A surface that mixes carboxylates with methionine and tyrosine side chains poses a chemical problem: a partner must cover nonpolar groups while compensating polar ones for the water they lose. Here that surface belonged to a HicB family antitoxin from a type II toxin-antitoxin system of Lactobacillaceae, and the binder was a 112-residue nanobody.

Target sequence: MKTVDHIVAYPIIIKYVADNSGYPYLVTIPDLNNSMTEGKSVENAIAMAKDYIGTTSLVEELPKSNYTLPKANKGETVTLIRVNVSEYKRKNDIIS

Starting nanobody: EVQLVESGGGLVQAGGSLRLSCVASGITIRLQTMAWYRQPPGNERDWVATIINRYTDYADSVKGRFTVSRDNAKNTLYLQMNSLEPEDTATYYCWDRSREIWGQGTLVTVSS

Here is the predicted structure of the unmutated complex.
């Protein structure tokens, strides 16, 4: 029997915030107690959110996956992201 | 109570180095977006450096001279400043973006 990777999925909310931070795409992850991260673009914000979830899994248990997208408010992008938690744990062991 | 407290500022000769510290209490800064800003005398706050999770980014004016880092065990954000120039004279602030919290600032004076 082969072990399968553990993949989690969560909705994220991306909002543009013009605050001269260099990272105007603010990401909220509702299922992780509205944890926040940020990106330079929508694409970068998605990558940063995946990394946030993956690195969080190294120190905390993640909640169950949530496939239900919340309603987007004006100016928000809502999408579902998937993170291979097993891959993050292998990557951290190899690097450290 | 949530606080950010900067320290390590002072008077330094041009070409010198300083390391600033920003100690957080009441919150954990691990993985969070934190930044350094500076306010030169009589001017607005300018962005200096940002740390997001494990990634860093810098304003062009300090790139290669300044390094932002954090020590999760001490809940402390650092700014290592090398090759200081008189134009780096400013009050330096740390900032937690998601909570919109600023420290009180620490003054850096670079003499020519």
């Amino acid at each position: 029997m082969k072990t399968v990777d553990h993949i989690v999925a969560y909705p994220i909310i991306i909002k543009y915030v013009a605050d001269n931070s260099g990272y105007p795409y603010l990401v909220t992850i509702p299922d992780l107690n509205n944890s926040m991260t940020e990106g330079k673009s929508v694409e970068n914000a998605i990558a940063m959110a995946k990394d946030y979830i993956g690195t969080t899994s190294l120190v905390e248990e993640l909640p169950k996956s949530n496939y239900t997208l919340p309603k987007a408010n004006k100016g928000e992008t809502v999408t579902l992201i998937r993170v291979n938690v097993s891959e993050y744990k292998r990557k951290n062991d190899i690097i450290s | 109570e949530v606080q950010l407290v900067e320290s390590g500022g002072g008077l330094v000769q041009a070409g010198g180095s300083l390391r600033l510290s920003c100690v957080a209490s009441g919150i954990t800064i691990r993985l969070q977006t934190m930044a350094w800003y500076r306010q030169p005398p009589g001017n607005e706050r300018d962005w200096v450096a940002t740390i997001i999770n494990r990634y860093t980014d810098y304003a062009d004016s300090v790139k290669g001279r300044f390094t932002v880092s954090r020590d999760n065990a001490k809940n402390t954000l650092y700014l290592q400043m090398n090759s200081l120039e008189p134009e780096d004279t400013a009050t330096y602030y740390c900032w937690d973006r998601s909570r919109e919290i600023w420290g009180q600032g620490t003054l850096v004076t670079v003499s020519s």

All structures and binding changes were computed, not measured. Each trial altered the parent sequence, meaning the best nanobody so far, in its binding loops (CDR1 to CDR3). Numbering ran sequentially along each chain.

## Trial 1: position 97

The substitution was arginine 97 to valine in CDR3. The starting nanobody could not be placed reliably on the target, so the arginine's partners were unknown. Once valine was introduced, the nanobody became a weaker predicted binder. Its placement remained uncertain, and no contacts explained the loss.

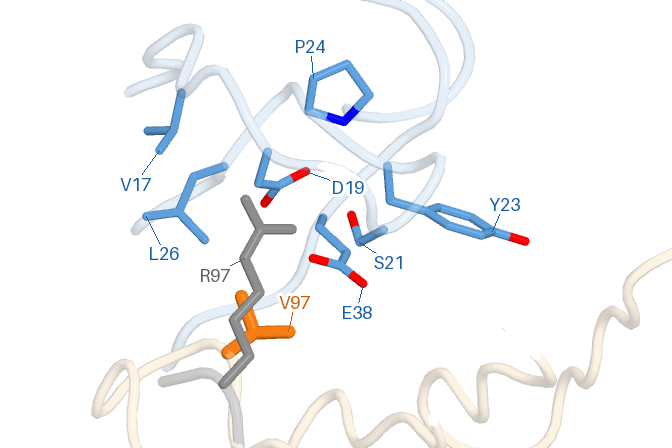
Arginine 97 (gray) to valine (orange), with target residues in blue, including Asp19, Ser21 and Glu38. Each close-up shows one of several predicted models, with close polar atoms joined by dashes; the description keeps to bonds found in a majority of the models.

## Trial 2: position 57

Aspartate 57 to glutamate lengthened an acidic CDR2 side chain whose contacts were also unknown. Relative to the parent sequence, predicted binding persisted about unchanged, and aspartate was retained. The interface stayed unresolved, but length seemed to matter little here.

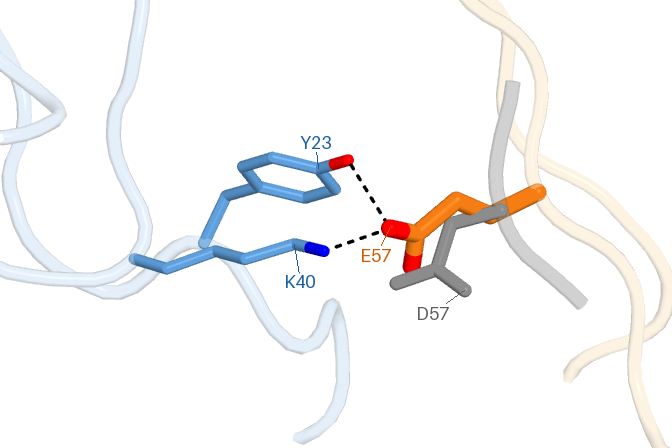
Aspartate 57 to glutamate, beside target Tyr23 and Lys40.

## Trial 3: position 57

Aspartate 57 to glutamine removed the charge at the same position. The model judged this likely to be detrimental to binding. Since the similarly sized glutamate had been tolerated, negative charge may have helped, although no dependable structure showed how.

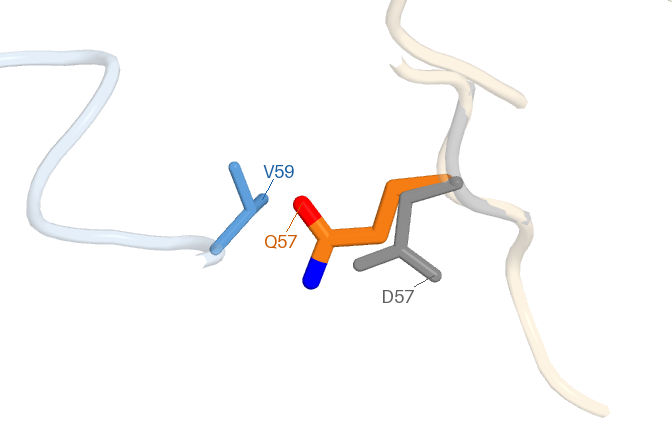
Aspartate 57 to glutamine, with target Val59 and the old binder overlaid on the new pose.

## Trial 4: positions 53 and 97

Asparagine 53 to leucine in CDR2 accompanied arginine 97 to asparagine; neither old residue had established partners. For this pair, the model expected binding to fall. The complex remained ill defined, and the two effects could not be separated.

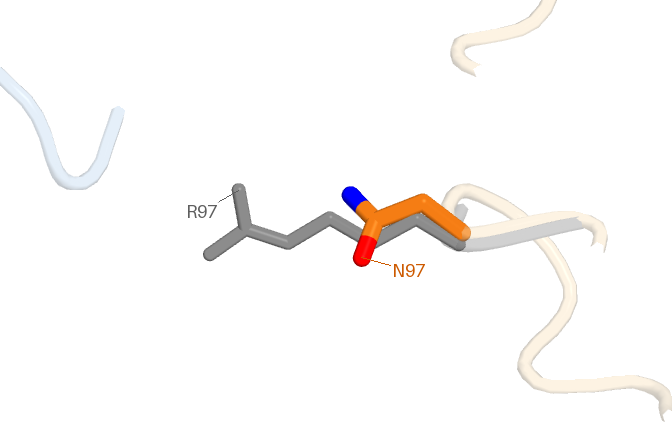
Arginine 97 to asparagine, with the old binder overlaid on the new pose and no target residue close enough to draw.

## Trial 5: positions 30, 52 and 55

Arginine 30 to lysine in CDR1 joined isoleucine 52 to threonine and tyrosine 55 to alanine in CDR2, all at positions with undetermined contacts. The nanobody bearing them was predicted to stick less well than the parent sequence. Lost nonpolar surface was a possible cause, but the geometry was too uncertain to tell.

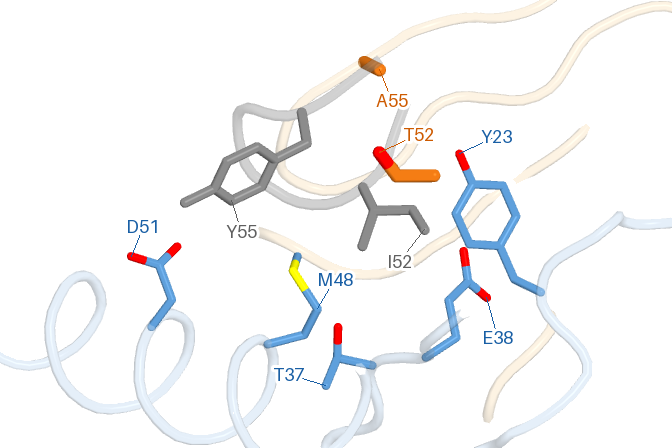
Isoleucine 52 to threonine and tyrosine 55 to alanine, near target Tyr23, Glu38, Met48 and Asp51.

## Trial 6: position 98

Serine 98 to histidine replaced a small CDR3 residue that had no assignable partners. Given this substitution, predicted binding rose sharply, and the variant became the parent sequence. The nanobody now had a credible position, with His98 lying against target Met36 and hydrogen bonding to target Glu38. The imidazole probably suited this spot by offering both a flat packing face and polar nitrogens, with more reach than serine.

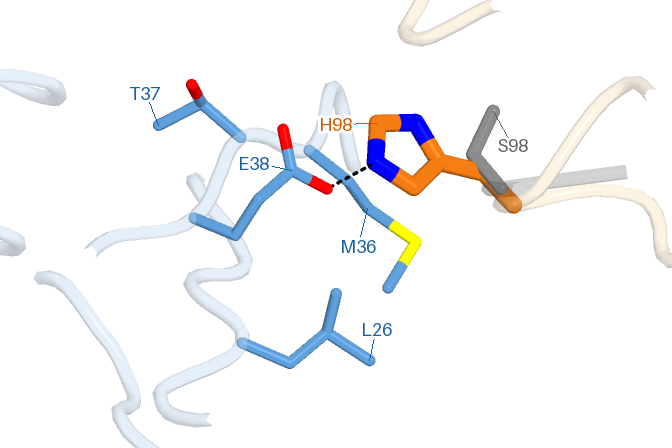
Serine 98 to histidine, among target Leu26, Met36, Thr37 and Glu38.

## Trial 7: position 55

Tyrosine 55 to proline removed an aromatic ring that rested on Met48 and Asp51 in a target helix. With proline introduced, the nanobody became a much weaker predicted binder. Pro55 still met Met48 but no longer Asp51. Reduced coverage, proline's backbone constraint or both may have been responsible.

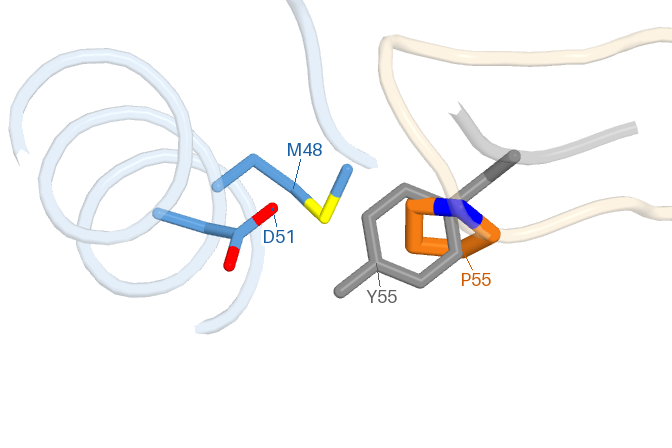
Tyrosine 55 to proline, beside target Met48 and Asp51.

## Trial 8: positions 54 and 97

Arginine 54 to glycine in CDR2 came with arginine 97 to glutamine. Arg54 had formed a salt bridge with target Asp51 and a hydrogen bond with target Asn92. Arg97 had paired with the target's Asp19 and Glu38 and hydrogen bonded to its Ser21 and Tyr23 backbone. Modelled binding deteriorated severely. No reliable arrangement emerged, plausibly because both substitutions withdrew positive charge from acidic partners.

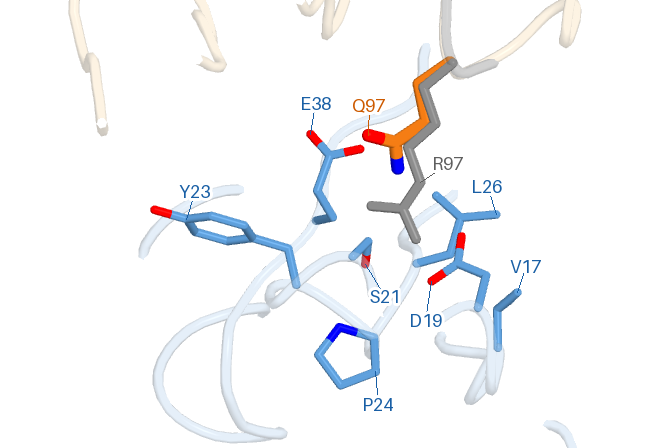
Arginine 97 to glutamine, overlaid on the earlier pose near target Asp19, Ser21, Tyr23 and Glu38.

## Trial 9: positions 32, 55 and 97

This trial combined glutamine 32 to tryptophan, tyrosine 55 to tryptophan and arginine 97 to tyrosine. Gln32, in CDR1, had grazed target Tyr52, while Tyr55 covered target Met48 and Asp51, and Arg97 bridged target Asp19 and Glu38. The set was predicted to be highly detrimental. New contacts could not be assigned; lost charge or crowding by the rings could have contributed.

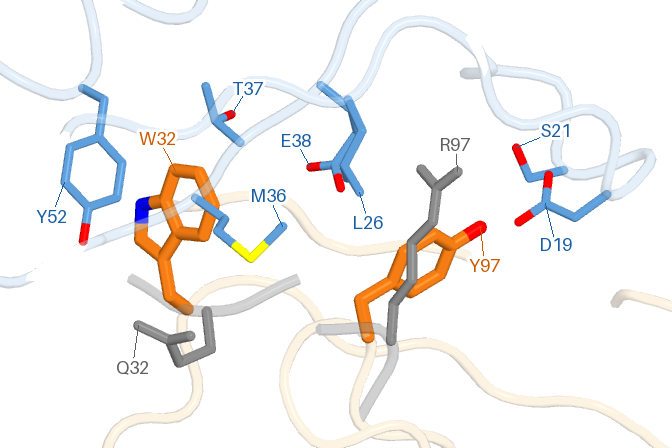
Arginine 97 to tyrosine and glutamine 32 to tryptophan, overlaid on the earlier pose near target Asp19, Glu38 and Tyr52.

## Trial 10: positions 30 and 52

Arginine 30 to proline was paired with isoleucine 52 to aspartate. Arg30 had made a salt bridge with target Glu60, and Ile52 had nestled against target Tyr23, Glu38 and Met48. The model expected binding to fall steeply. It found no convincing complex, perhaps because an ion pair was removed while a carboxylate was set beside Glu38.

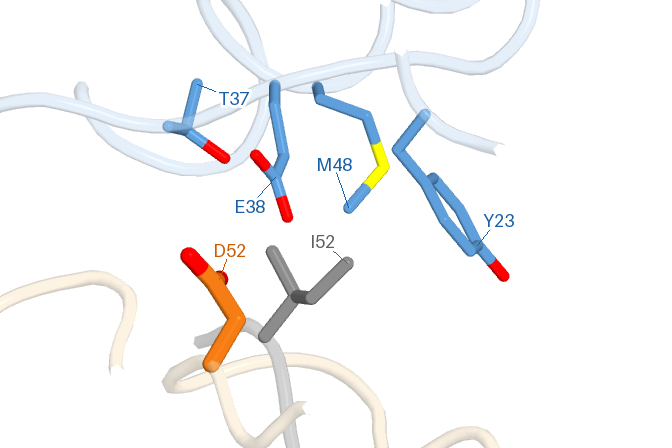
Isoleucine 52 to aspartate, with target Tyr23, Thr37, Glu38 and Met48.

## Trial 11: positions 54 and 98

Arginine 54 to lysine altered the partner of target Asp51 and Asn92, and histidine 98 to leucine that of target Met36 and Glu38. The nanobody bearing both was predicted to stick far worse than the parent sequence. Its contacts were indeterminate. Charge survived at position 54, so the loss may have reflected the shape or hydrogen bonding of either original side chain.

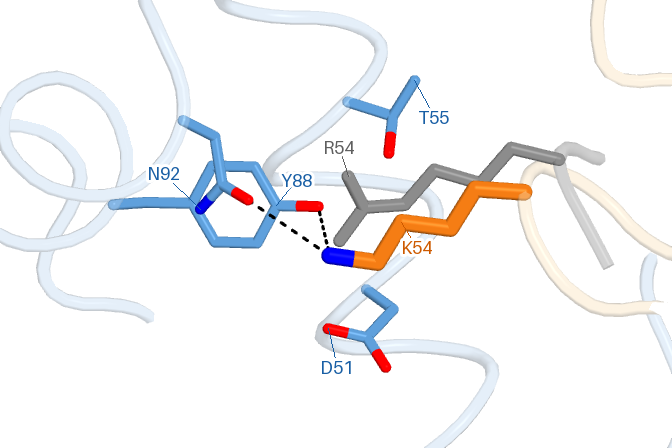
Arginine 54 to lysine, with target Asp51, Thr55, Tyr88 and Asn92.

## Trial 12: positions 32, 33 and 52

Glutamine 32 to lysine, threonine 33 to valine and isoleucine 52 to arginine were made together. In CDR1, Gln32 had brushed target Tyr52 and Thr33 had hydrogen bonded to target Glu38; Ile52 had lain against target Tyr23, Glu38 and Met48. Given these substitutions, computed binding rose, and all three were carried forward.

Lys32 had no persistent partner, Val33 packed against Glu38 without the hydrogen bond, and Arg52 lay against Tyr23 and Glu38, forming a salt bridge with the latter. Nearby, nanobody Leu31 gained contact with target Thr55, which nanobody Asn53 left to hydrogen bond with the target's Thr37 and Met48 backbone. Nanobody Arg54 lost its bridge to target Asp51. The new ion pair may have helped, but no substitution was tested alone.

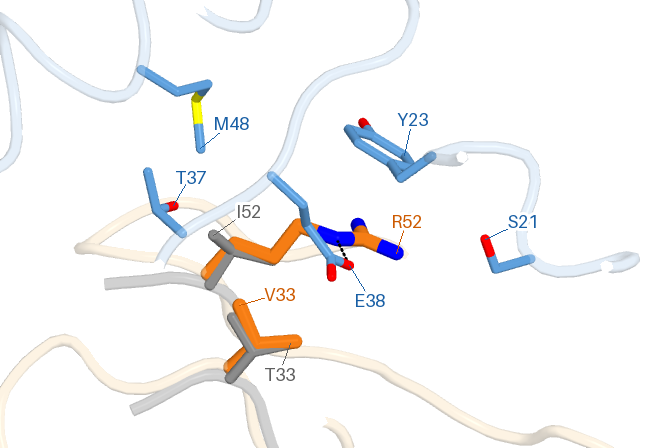
Isoleucine 52 to arginine and threonine 33 to valine, near target Tyr23, Thr37, Glu38 and Met48.

## Trial 13: positions 57 and 97

Aspartate 57 to glutamate accompanied arginine 97 to lysine. Asp57 had only skimmed target Tyr23, whereas Arg97 engaged target Asp19, Ser21, Tyr23 and Glu38. Once both were introduced, the nanobody became a tighter predicted binder and the new parent sequence. Glu57 lightly touched target Ser21 and Tyr23. Lys97 kept the salt bridges and the Ser21 hydrogen bond but lost the bond to the Tyr23 backbone. Either cation apparently served, though these contacts did not explain the gain.

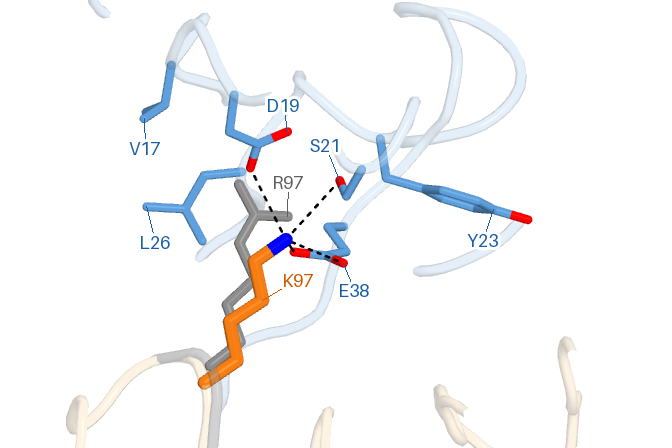
Arginine 97 to lysine, among target Asp19, Ser21, Tyr23 and Glu38.

## Trial 14: position 31

Leucine 31 to valine shortened a CDR1 side chain that leaned on the target's helical Tyr52 and Thr55. Relative to the parent sequence, predicted binding deteriorated greatly. Val31 made no lasting target contact, suggesting that nonpolar character was insufficient without leucine's reach and shape.

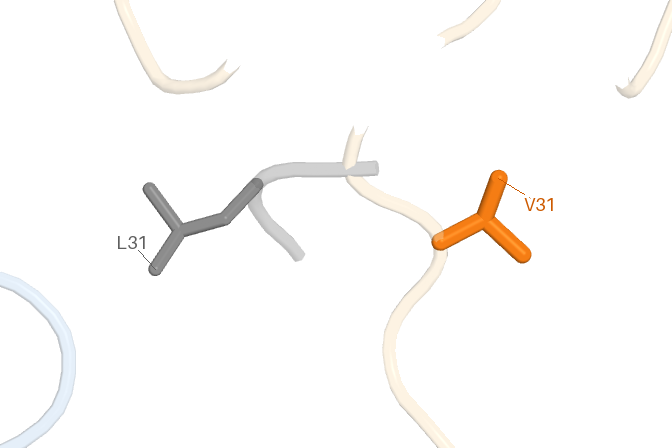
Leucine 31 to valine, with the old binder overlaid on the new pose and no target residue close enough to draw.

## Trial 15: positions 52 and 98

Arginine 52 to phenylalanine and histidine 98 to isoleucine replaced polar partners of target Glu38. Arg52 had also contacted target Tyr23, and His98 target Leu26, Met36 and Thr37. The model rated the pair as strongly detrimental. No trustworthy placement remained, possibly because hydrocarbon side chains could not compensate a covered carboxylate.

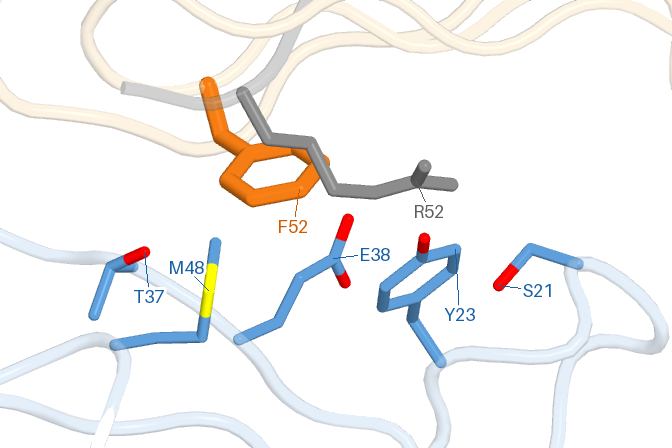
Arginine 52 to phenylalanine, near target Tyr23, Glu38 and Met48.

## Trial 16: positions 53, 54 and 97

The substitutions were asparagine 53 to aspartate, arginine 54 to valine and lysine 97 to phenylalanine. Asn53 had hydrogen bonded to the target's Thr37, Asp51 and Met48 backbone. Arg54, again paired with target Asp51, had also bonded to target Thr55, Tyr88 and Asn92, while Lys97 bridged target Asp19 and Glu38. The model expected binding to fall heavily. The interface became unresolved, plausibly because cations were removed and an acid added opposite an acidic surface.

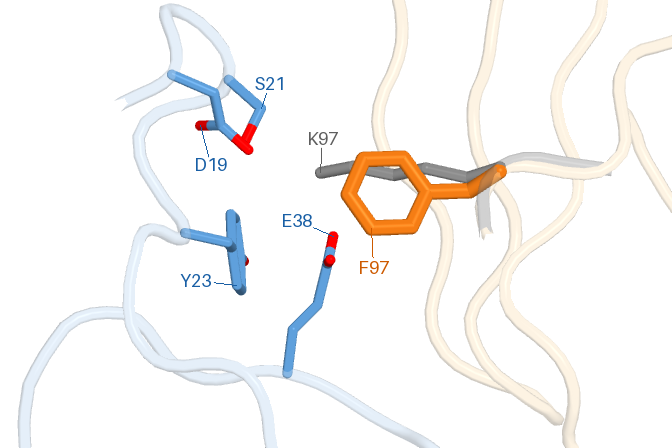
Lysine 97 to phenylalanine, overlaid on the earlier pose near target Asp19, Ser21, Tyr23 and Glu38.

## What the predictions favored

The best design came from trial 13 and carried Lys32, Val33, Arg52, Glu57, Lys97 and His98. It was predicted to bind far better than the starting nanobody, through a confidently modelled interface.

Final sequence: EVQLVESGGGLVQAGGSLRLSCVASGITIRLKVMAWYRQPPGNERDWVATIRNRYTEYADSVKGRFTVSRDNAKNTLYLQMNSLEPEDTATYYCWDKHREIWGQGTLVTVSS

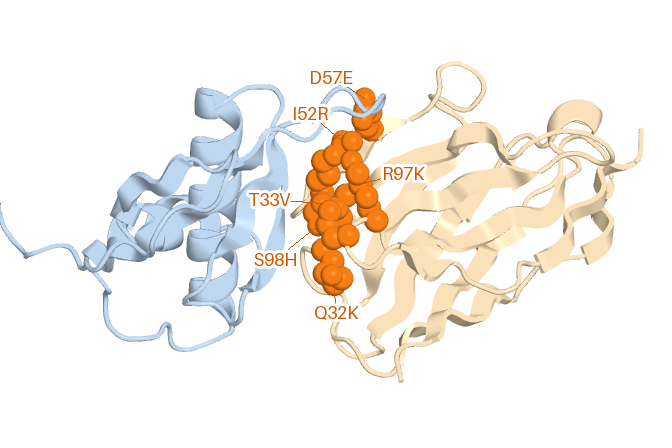
The final complex, with the target pale blue, the binder pale orange and side chains differing from the start as orange spheres.

The predictions favored cations facing the target's acids: lysine or arginine at nanobody position 97 for Asp19 and Glu38, Arg52 for Glu38, Arg54 for Asp51 and Arg30 for Glu60. Most of this evidence came from combined substitutions. The clearest single gain was His98, which joined packing on the target's strands with hydrogen bonding to Glu38, an acid that nanobody Val33 also covered. Against the target helix, the model preferred leucine's reach at position 31 and tyrosine's ring at 55, with Asn53 supplying hydrogen bonds.

The predictions argued against neutral residues at 97, a shorter side chain at 31 and proline at 55, and less directly against adding acids at 52 or 53 or making positions 52 and 98 both nonpolar.